A nanobody against a HigA family antitoxin

The starting design is a nanobody that sets all three CDR loops against the helices and connecting loops of a HigA family addiction module antitoxin from Rhodobacterales. Structures and binding effects here are all model predictions, and experiments might show something different.

Target: MKVLDVPMHPGEVLKELYLDPLEMGVIEFARHLGISRTRMERLIEGTSGITPDTALHLAREFNTSPDYWVNLQTSYDMSLAANKNK

Starting design: QVKLQQSGGGLVQPGGSLRLSCAASESVSNLFAMGWYRQAPGNQRELVATILLDGFIRYADSVKGRFTISRDNAKNTVYLQMNNLEPGDTAVYYCNLRERSGGIVKDPYWGQGTQVTVSS

Modelled complex:
Amino acid sequence: MKVLDVPMHPGEVLKELYLDPLEMGVIEFARHLGISRTRMERLIEGTSGITPDTALHLAREFNTSPDYWVNLQTSYDMSLAANKNK
Amino acid sequence: QVKLQQSGGGLVQPGGSLRLSCAASESVSNLFAMGWYRQAPGNQRELVATILLDGFIRYADSVKGRFTISRDNAKNTVYLQMNNLEPGDTAVYYCNLRERSGGIVKDPYWGQGTQVTVSS
């Protein structure tokens, strides 16, 4: 039985690699994007996934393609599915 | 690779103004943020201001309303306009630039530091 590595949830990527190093608060950032605090908090906590709309916002903010964020979500979801079939 | 060259700074009286500049040696295609930090003797380096590529700006509470960060993309340069300076603003000021490479967030590039001294 082989356990695949679990990639970071896209919300973890957002918080740890972008917001925290910039000392940017989750509430402040949600307000800037026009995304509800609750939606942003669920994303950061890893209890909800990234939506296409949020991916477009993040791509604009952090100079990525929208695919960058979508692929993080897909990689996370596929890793979870692979581990489930063990 | 990318070098950050800072200029400006110096000695100024309380209430005075200074403008800091930080020029990158080349454009950075995966740039997502630039910022200013400062460090007074015996203290940790602290955020002063950050500007995102879309122009969203975050200021430290201690400088809001007195400092303004801005960018000139054609010159690969970030500025910090500091007005109504106080003795507590005395520090070495550092600019930084943040980018990704191959999807990985890199350690920031840092400028060499510029001394700002506010005293009567």

Numbering is sequential along each chain, not by an antibody scheme. In CDR1, the backbones of S29 and L31 hydrogen-bond to target N63, while F32 and A33 cover target Y18, F62 and L22. CDR2 lies over target M24, E28 and H32. In CDR3, R98 and R100 hydrogen-bond to the target backbone, and V105 rests on target L17 and Y18.

The first mutant makes the edits T50M and L52I in CDR2, where T50 grazes target L22 and L52 rests on target M24. It is a far poorer predicted binder than the start. No reliable pose emerges; methionine may be too long for position 50, but neither edit is isolated.

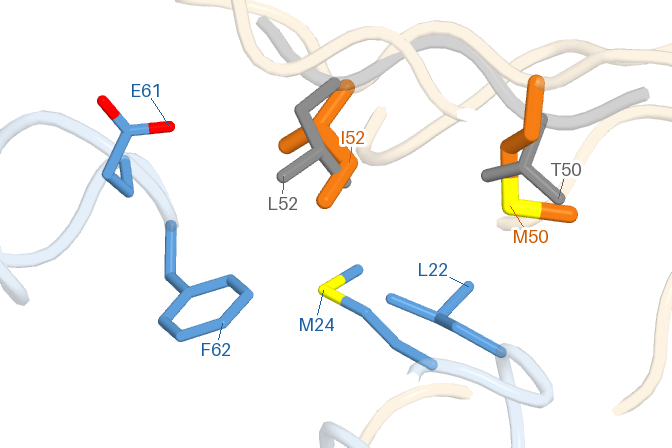
T50M and L52I near target L22 and M24, with old side chains gray, new ones orange and target residues blue. Here and below, any dashes link polar atoms that lie close in one sampled model; the text follows the consensus of the predictions, so the two can differ.

G103A and V105L alter CDR3, where G103 brushes target Y68 and V105 covers target L17 and Y18. The pair is predicted to impair binding severely. The model cannot place this mutant with confidence, so contacts offer no explanation.

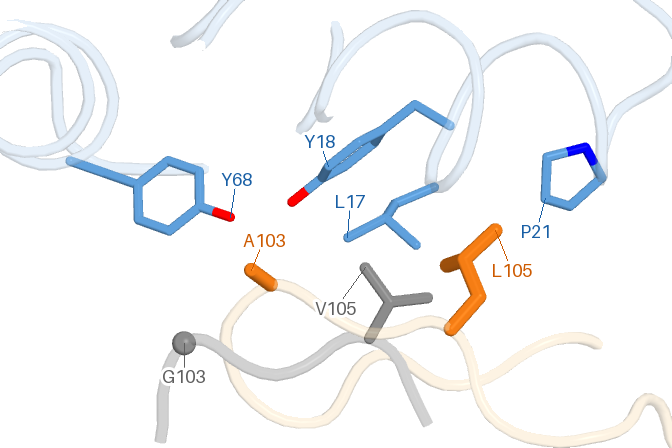
G103A and V105L beside target L17, Y18 and Y68.

Next come N30Y, at the edge of target N63, and F56L, whose original ring lies across target M24, E28 and H32. A much weaker binder is expected. The pose is uncertain, and either added bulk at 30 or the lost ring could be responsible.

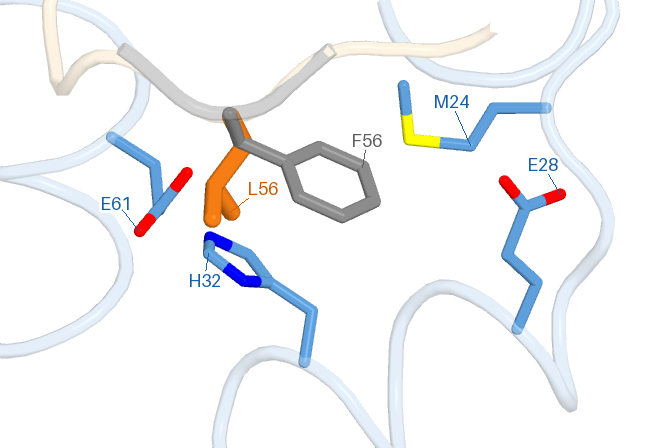
F56L, laid onto the earlier pose, with target M24, E28 and H32.

F56Q replaces the same ring, while R98M replaces an arginine that touches target P21 and L22 and hydrogen-bonds to the P21 backbone. This mutant is a much poorer predicted binder. It has no dependable pose, but methionine's side chain cannot donate that bond, and glutamine offers little nonpolar surface.

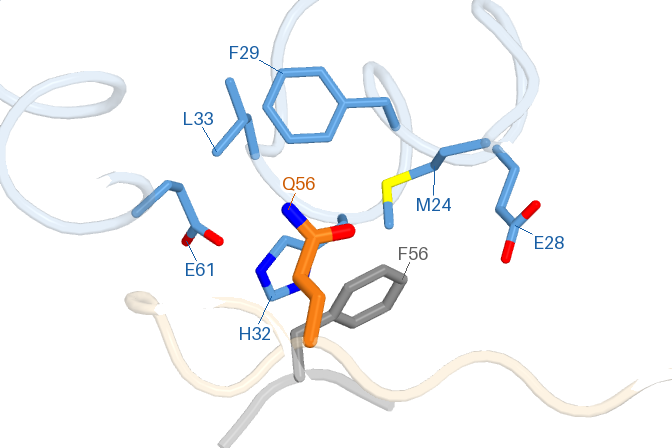
F56Q, laid onto the earlier pose, with target M24, E28 and H32.

F56L returns with L31T, at a residue whose backbone bonds to target N63. Together they are predicted to impair binding. T31 keeps the bond, but L56 misses target E28, and binder R58 loses its salt bridge to that glutamate. The ring may help organize this patch.

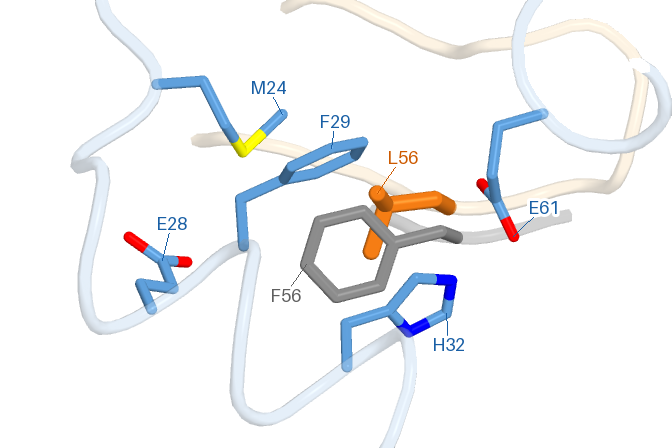
F56L beside target M24, E28 and H32.

D54S and R58K change CDR2's charged residues. D54 hydrogen-bonds to target H32 but sits near the like-charged E61; R58 bonds to the target's E23 backbone and pairs with E28. The mutant is expected to be a stronger binder and becomes the best design so far. S54 hydrogen-bonds to target E61, while K58 keeps the backbone bond and salt bridge. Replacing repulsion with a hydrogen bond is the likely gain, though both edits go forward.

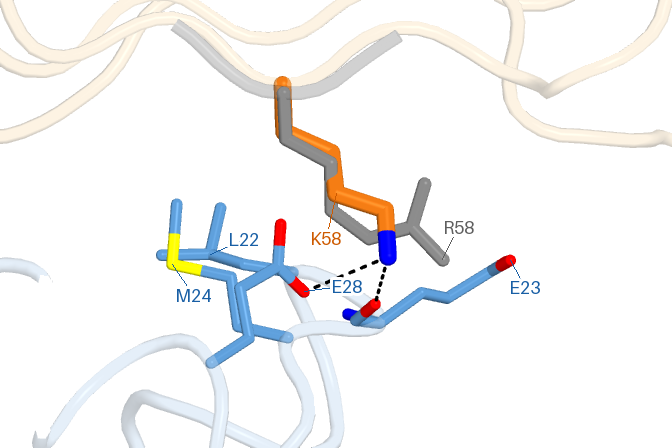
R58K with target E23, M24 and E28.

On this new background, L31F changes the residue bonded to target N63, and F32A removes the ring against target Y18 and F62. Binding is predicted to be greatly impaired. F31 only skims N63 and A32 has no lasting contact, suggesting that CDR1 has lost its footing.

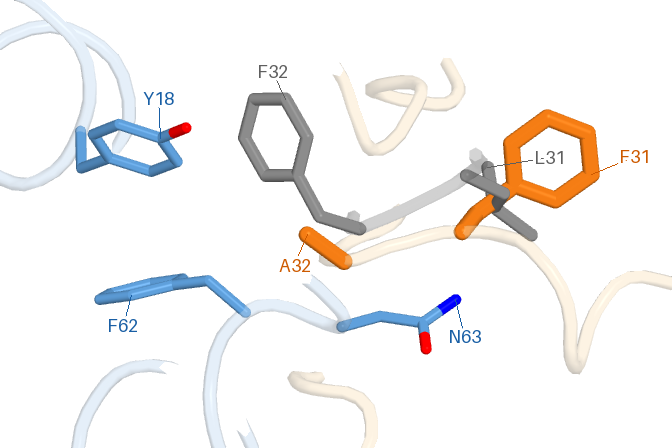
L31F and F32A near target Y18, F62 and N63.

L53V shortens a side chain touching target N63, and F56Y adds a hydroxyl to the ring over target M24 and H32. The result is a better predicted binder, so both edits join the best design so far. Each residue keeps the same partners, and the contacts do not explain the gain.

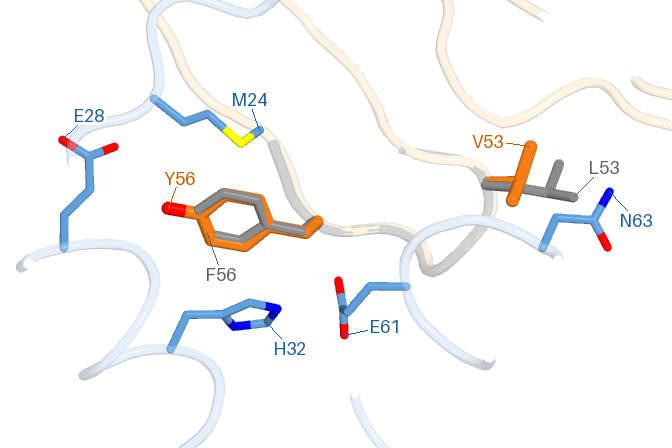
L53V and F56Y with target M24, H32 and N63.

G103P and K106I change CDR3 residues that, respectively, graze target Y68 and make no lasting contact. Predicted binding is about unchanged, and neither edit is kept. The P103 backbone bonds to Y68 and I106 stays free, while binder R100 loses a hydrogen bond it now makes to target Y18 in the best design so far. Gain and loss may cancel.

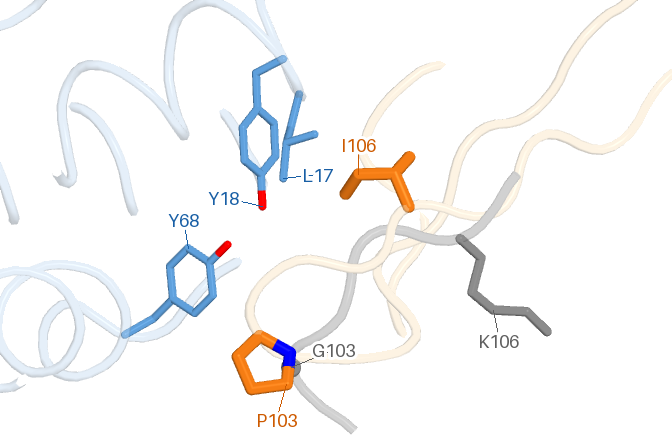
G103P and K106I near target L17, Y18 and Y68.

K106I is then paired with I104L; neither original residue holds steadily to the target. The mutant is expected to bind about as well, and is set aside. L104 reaches target V13 and L17, and I106 meets target Y18, so extra nonpolar contact here seems to add little.

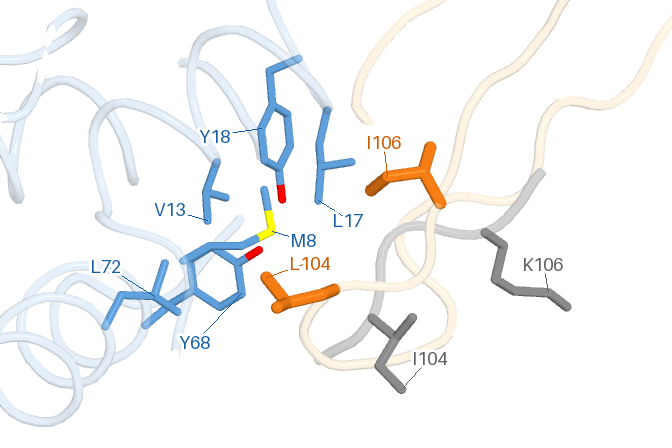
I104L and K106I with target V13, L17 and Y18.

F32I exchanges the ring on target Y18 and F62 for a branched chain, alongside G103P next to target Y68. A weaker binder is expected. P103 engages Y68, but I32 misses F62, and binder K58 and R100 both lose hydrogen bonds. Since G103P was tolerated earlier, the missing ring is the likelier cause.

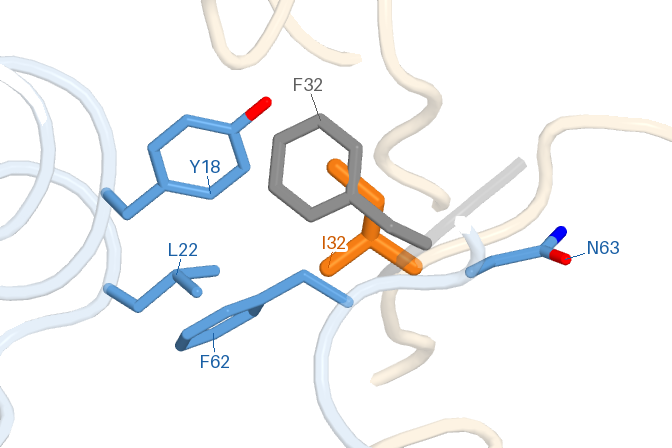
F32I with target Y18 and F62.

N30G removes a side chain that skims target N63, and K106I again changes a residue without a steady partner. Predicted binding hardly moves, and the best design so far stands. G30 still skims N63 and I106 stays free, so both original side chains appear dispensable.

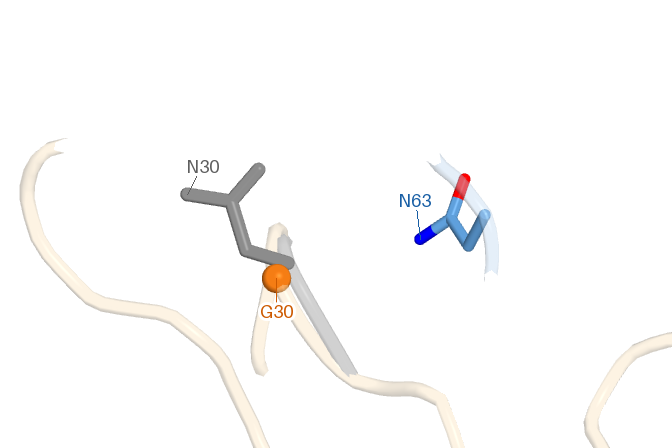
N30G beside target N63.

L31Y and F32L revisit the CDR1 residues that bond to target N63 and cover target Y18 and F62. This is a far poorer predicted binder. Y31 keeps the backbone bond, but L32 reaches only F62, and binder A33 leaves target L22. Leucine, like isoleucine, apparently cannot span both target rings, though Y31 may share the blame.

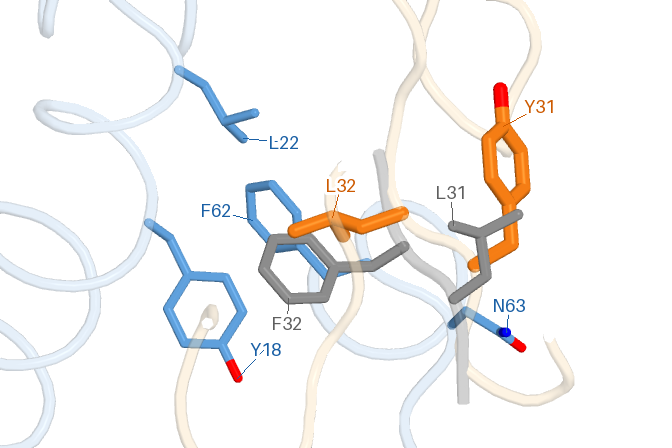
L31Y and F32L with target Y18, F62 and N63.

R98T and R100Q replace the CDR3 arginines. R98 bonds to the target's P21 backbone; R100 bonds to target Y18 and the F62 and N63 backbones, and lies along T64 and Y68. The edits are predicted to impair binding sharply. No trustworthy pose remains, plausibly because shorter, neutral side chains cannot reach those backbone carbonyls.

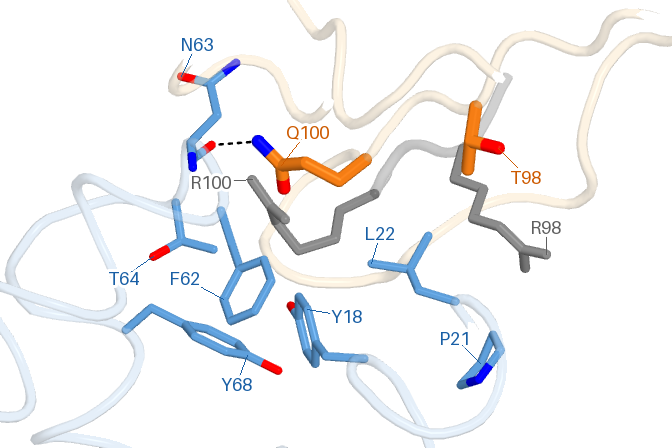
R98T and R100Q with target Y18, P21, F62 and N63.

F32G and S54G remove the ring on target Y18 and F62 and the hydroxyl bonded to target E61. The mutant is expected to be a much weaker binder. Both glycines make only glancing contact, and binder K58 loses its salt bridge. With these supports gone and the loops more flexible, the interface seems to shift.

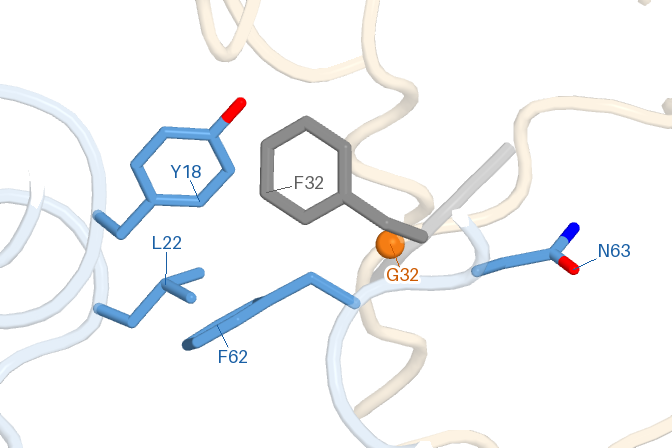
F32G near target Y18 and F62.

K58R restores arginine at the residue holding target E23, M24 and E28, while G103R adds another beside target Y68. Predicted binding stays level, and neither is adopted. R58 keeps the backbone bond and salt bridge, R103 leans on Y68, and binder R100 loses its bond to target Y18. Either positive residue seems to suit 58, pointing to D54S as the source of the earlier gain.

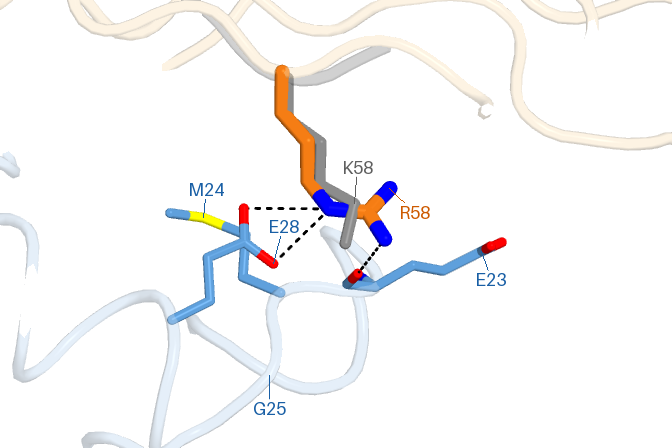
K58R with target E23, M24 and E28.

L52I changes the leucine now touching target M24 and F62, and Y56F takes the hydroxyl off the ring over target M24 and H32. This is an equally good predicted binder, and is not carried forward. I52 adds target L22, and F56 keeps the same partners. The hydroxyl looks optional, and the tolerance of isoleucine casts suspicion on T50M in the first mutant.

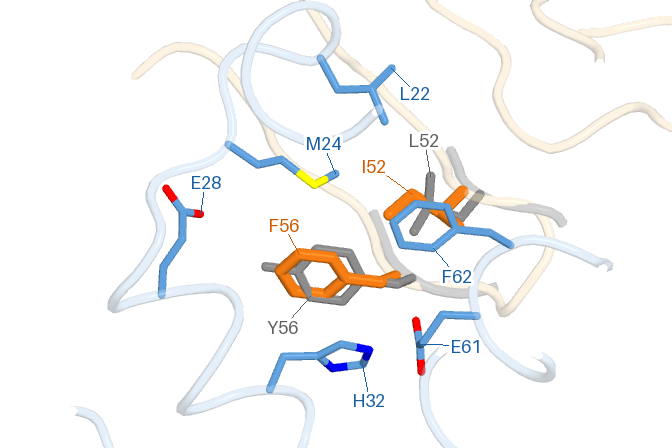
L52I and Y56F with target L22, M24, H32 and F62.

L31I alters the residue bonded to target N63, and R100D reverses the charge of the arginine spanning target Y18, F62, N63, T64 and Y68. The pair is predicted to impair binding. I31 keeps its bond, but D100 retains only the bond to Y18. A short acidic side chain cannot donate to backbone carbonyls, which probably explains the loss.

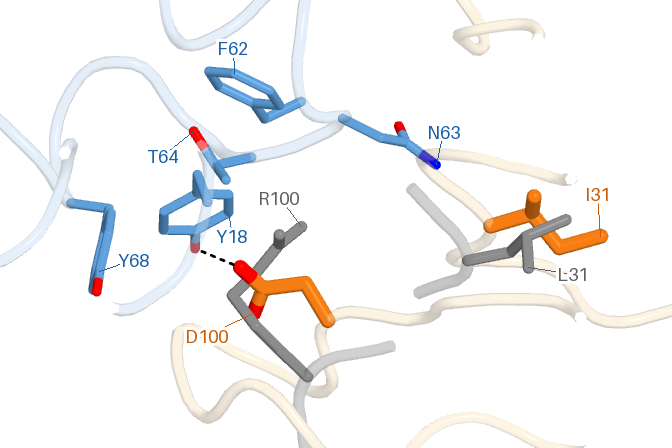
L31I and R100D with target Y18, F62, N63 and T64.

G103Y puts a ring where glycine brushes target Y68, and V105I enlarges the valine on target L17 and Y18. No real change in binding is predicted, and the edits are dropped. Y103 touches target Y68 and L72 and hydrogen-bonds to N71, while I105 keeps valine's partners. Binder R100 again loses its bond to target Y18, perhaps offsetting the additions.

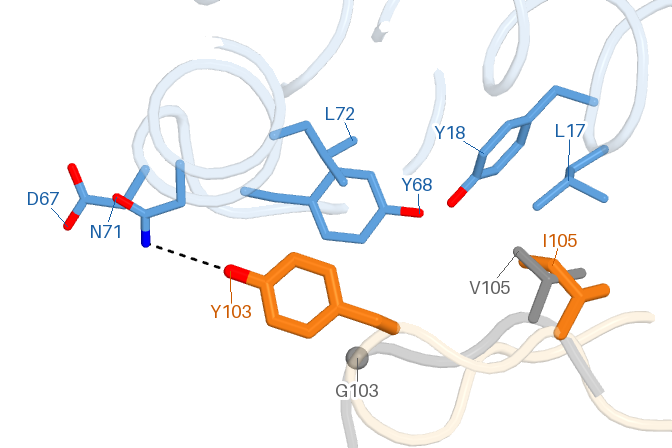
G103Y and V105I with target L17, Y18, Y68, N71 and L72.

The best design overall carries L53V, D54S, F56Y and R58K, all in CDR2. It is a far better predicted binder than the start, and its modelled interface is confident.

Final design: QVKLQQSGGGLVQPGGSLRLSCAASESVSNLFAMGWYRQAPGNQRELVATILVSGYIKYADSVKGRFTISRDNAKNTVYLQMNNLEPGDTAVYYCNLRERSGGIVKDPYWGQGTQVTVSS

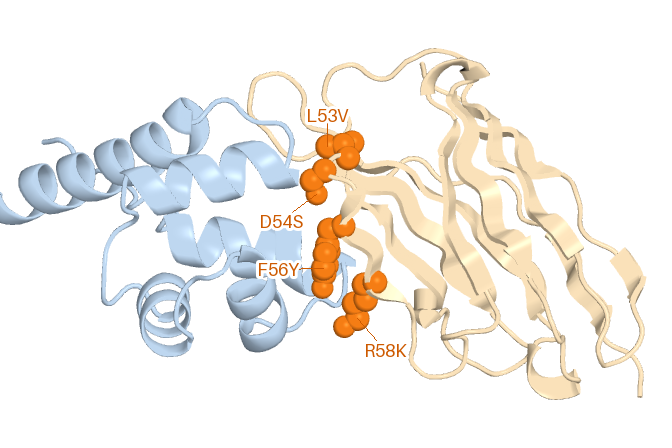
The final complex, with the target pale blue, the binder pale orange and side chains that differ from the start as orange spheres.

Against this target, the predictions favor phenylalanine at binder position 32 to bridge target Y18 and F62, and an aromatic ring at 56 over target M24 and H32. They favor arginines at 98 and 100 to reach the target backbone, lysine or arginine at 58 to pair with target E28, and a small neutral hydrogen-bond donor at 54 beside target E61. Branched nonpolar residues suit 52, 53 and 105, and the CDR1 backbone should stay within reach of target N63.

The predictions disfavor an acid at 54 or 100, loss of either ring, and shortening of the CDR3 arginines. T50M, V105L, N30Y and replacements of L31 also warrant caution, although each appeared only alongside another edit. Extra contacts from positions 103, 104 and 106 bring no predicted gain in binding.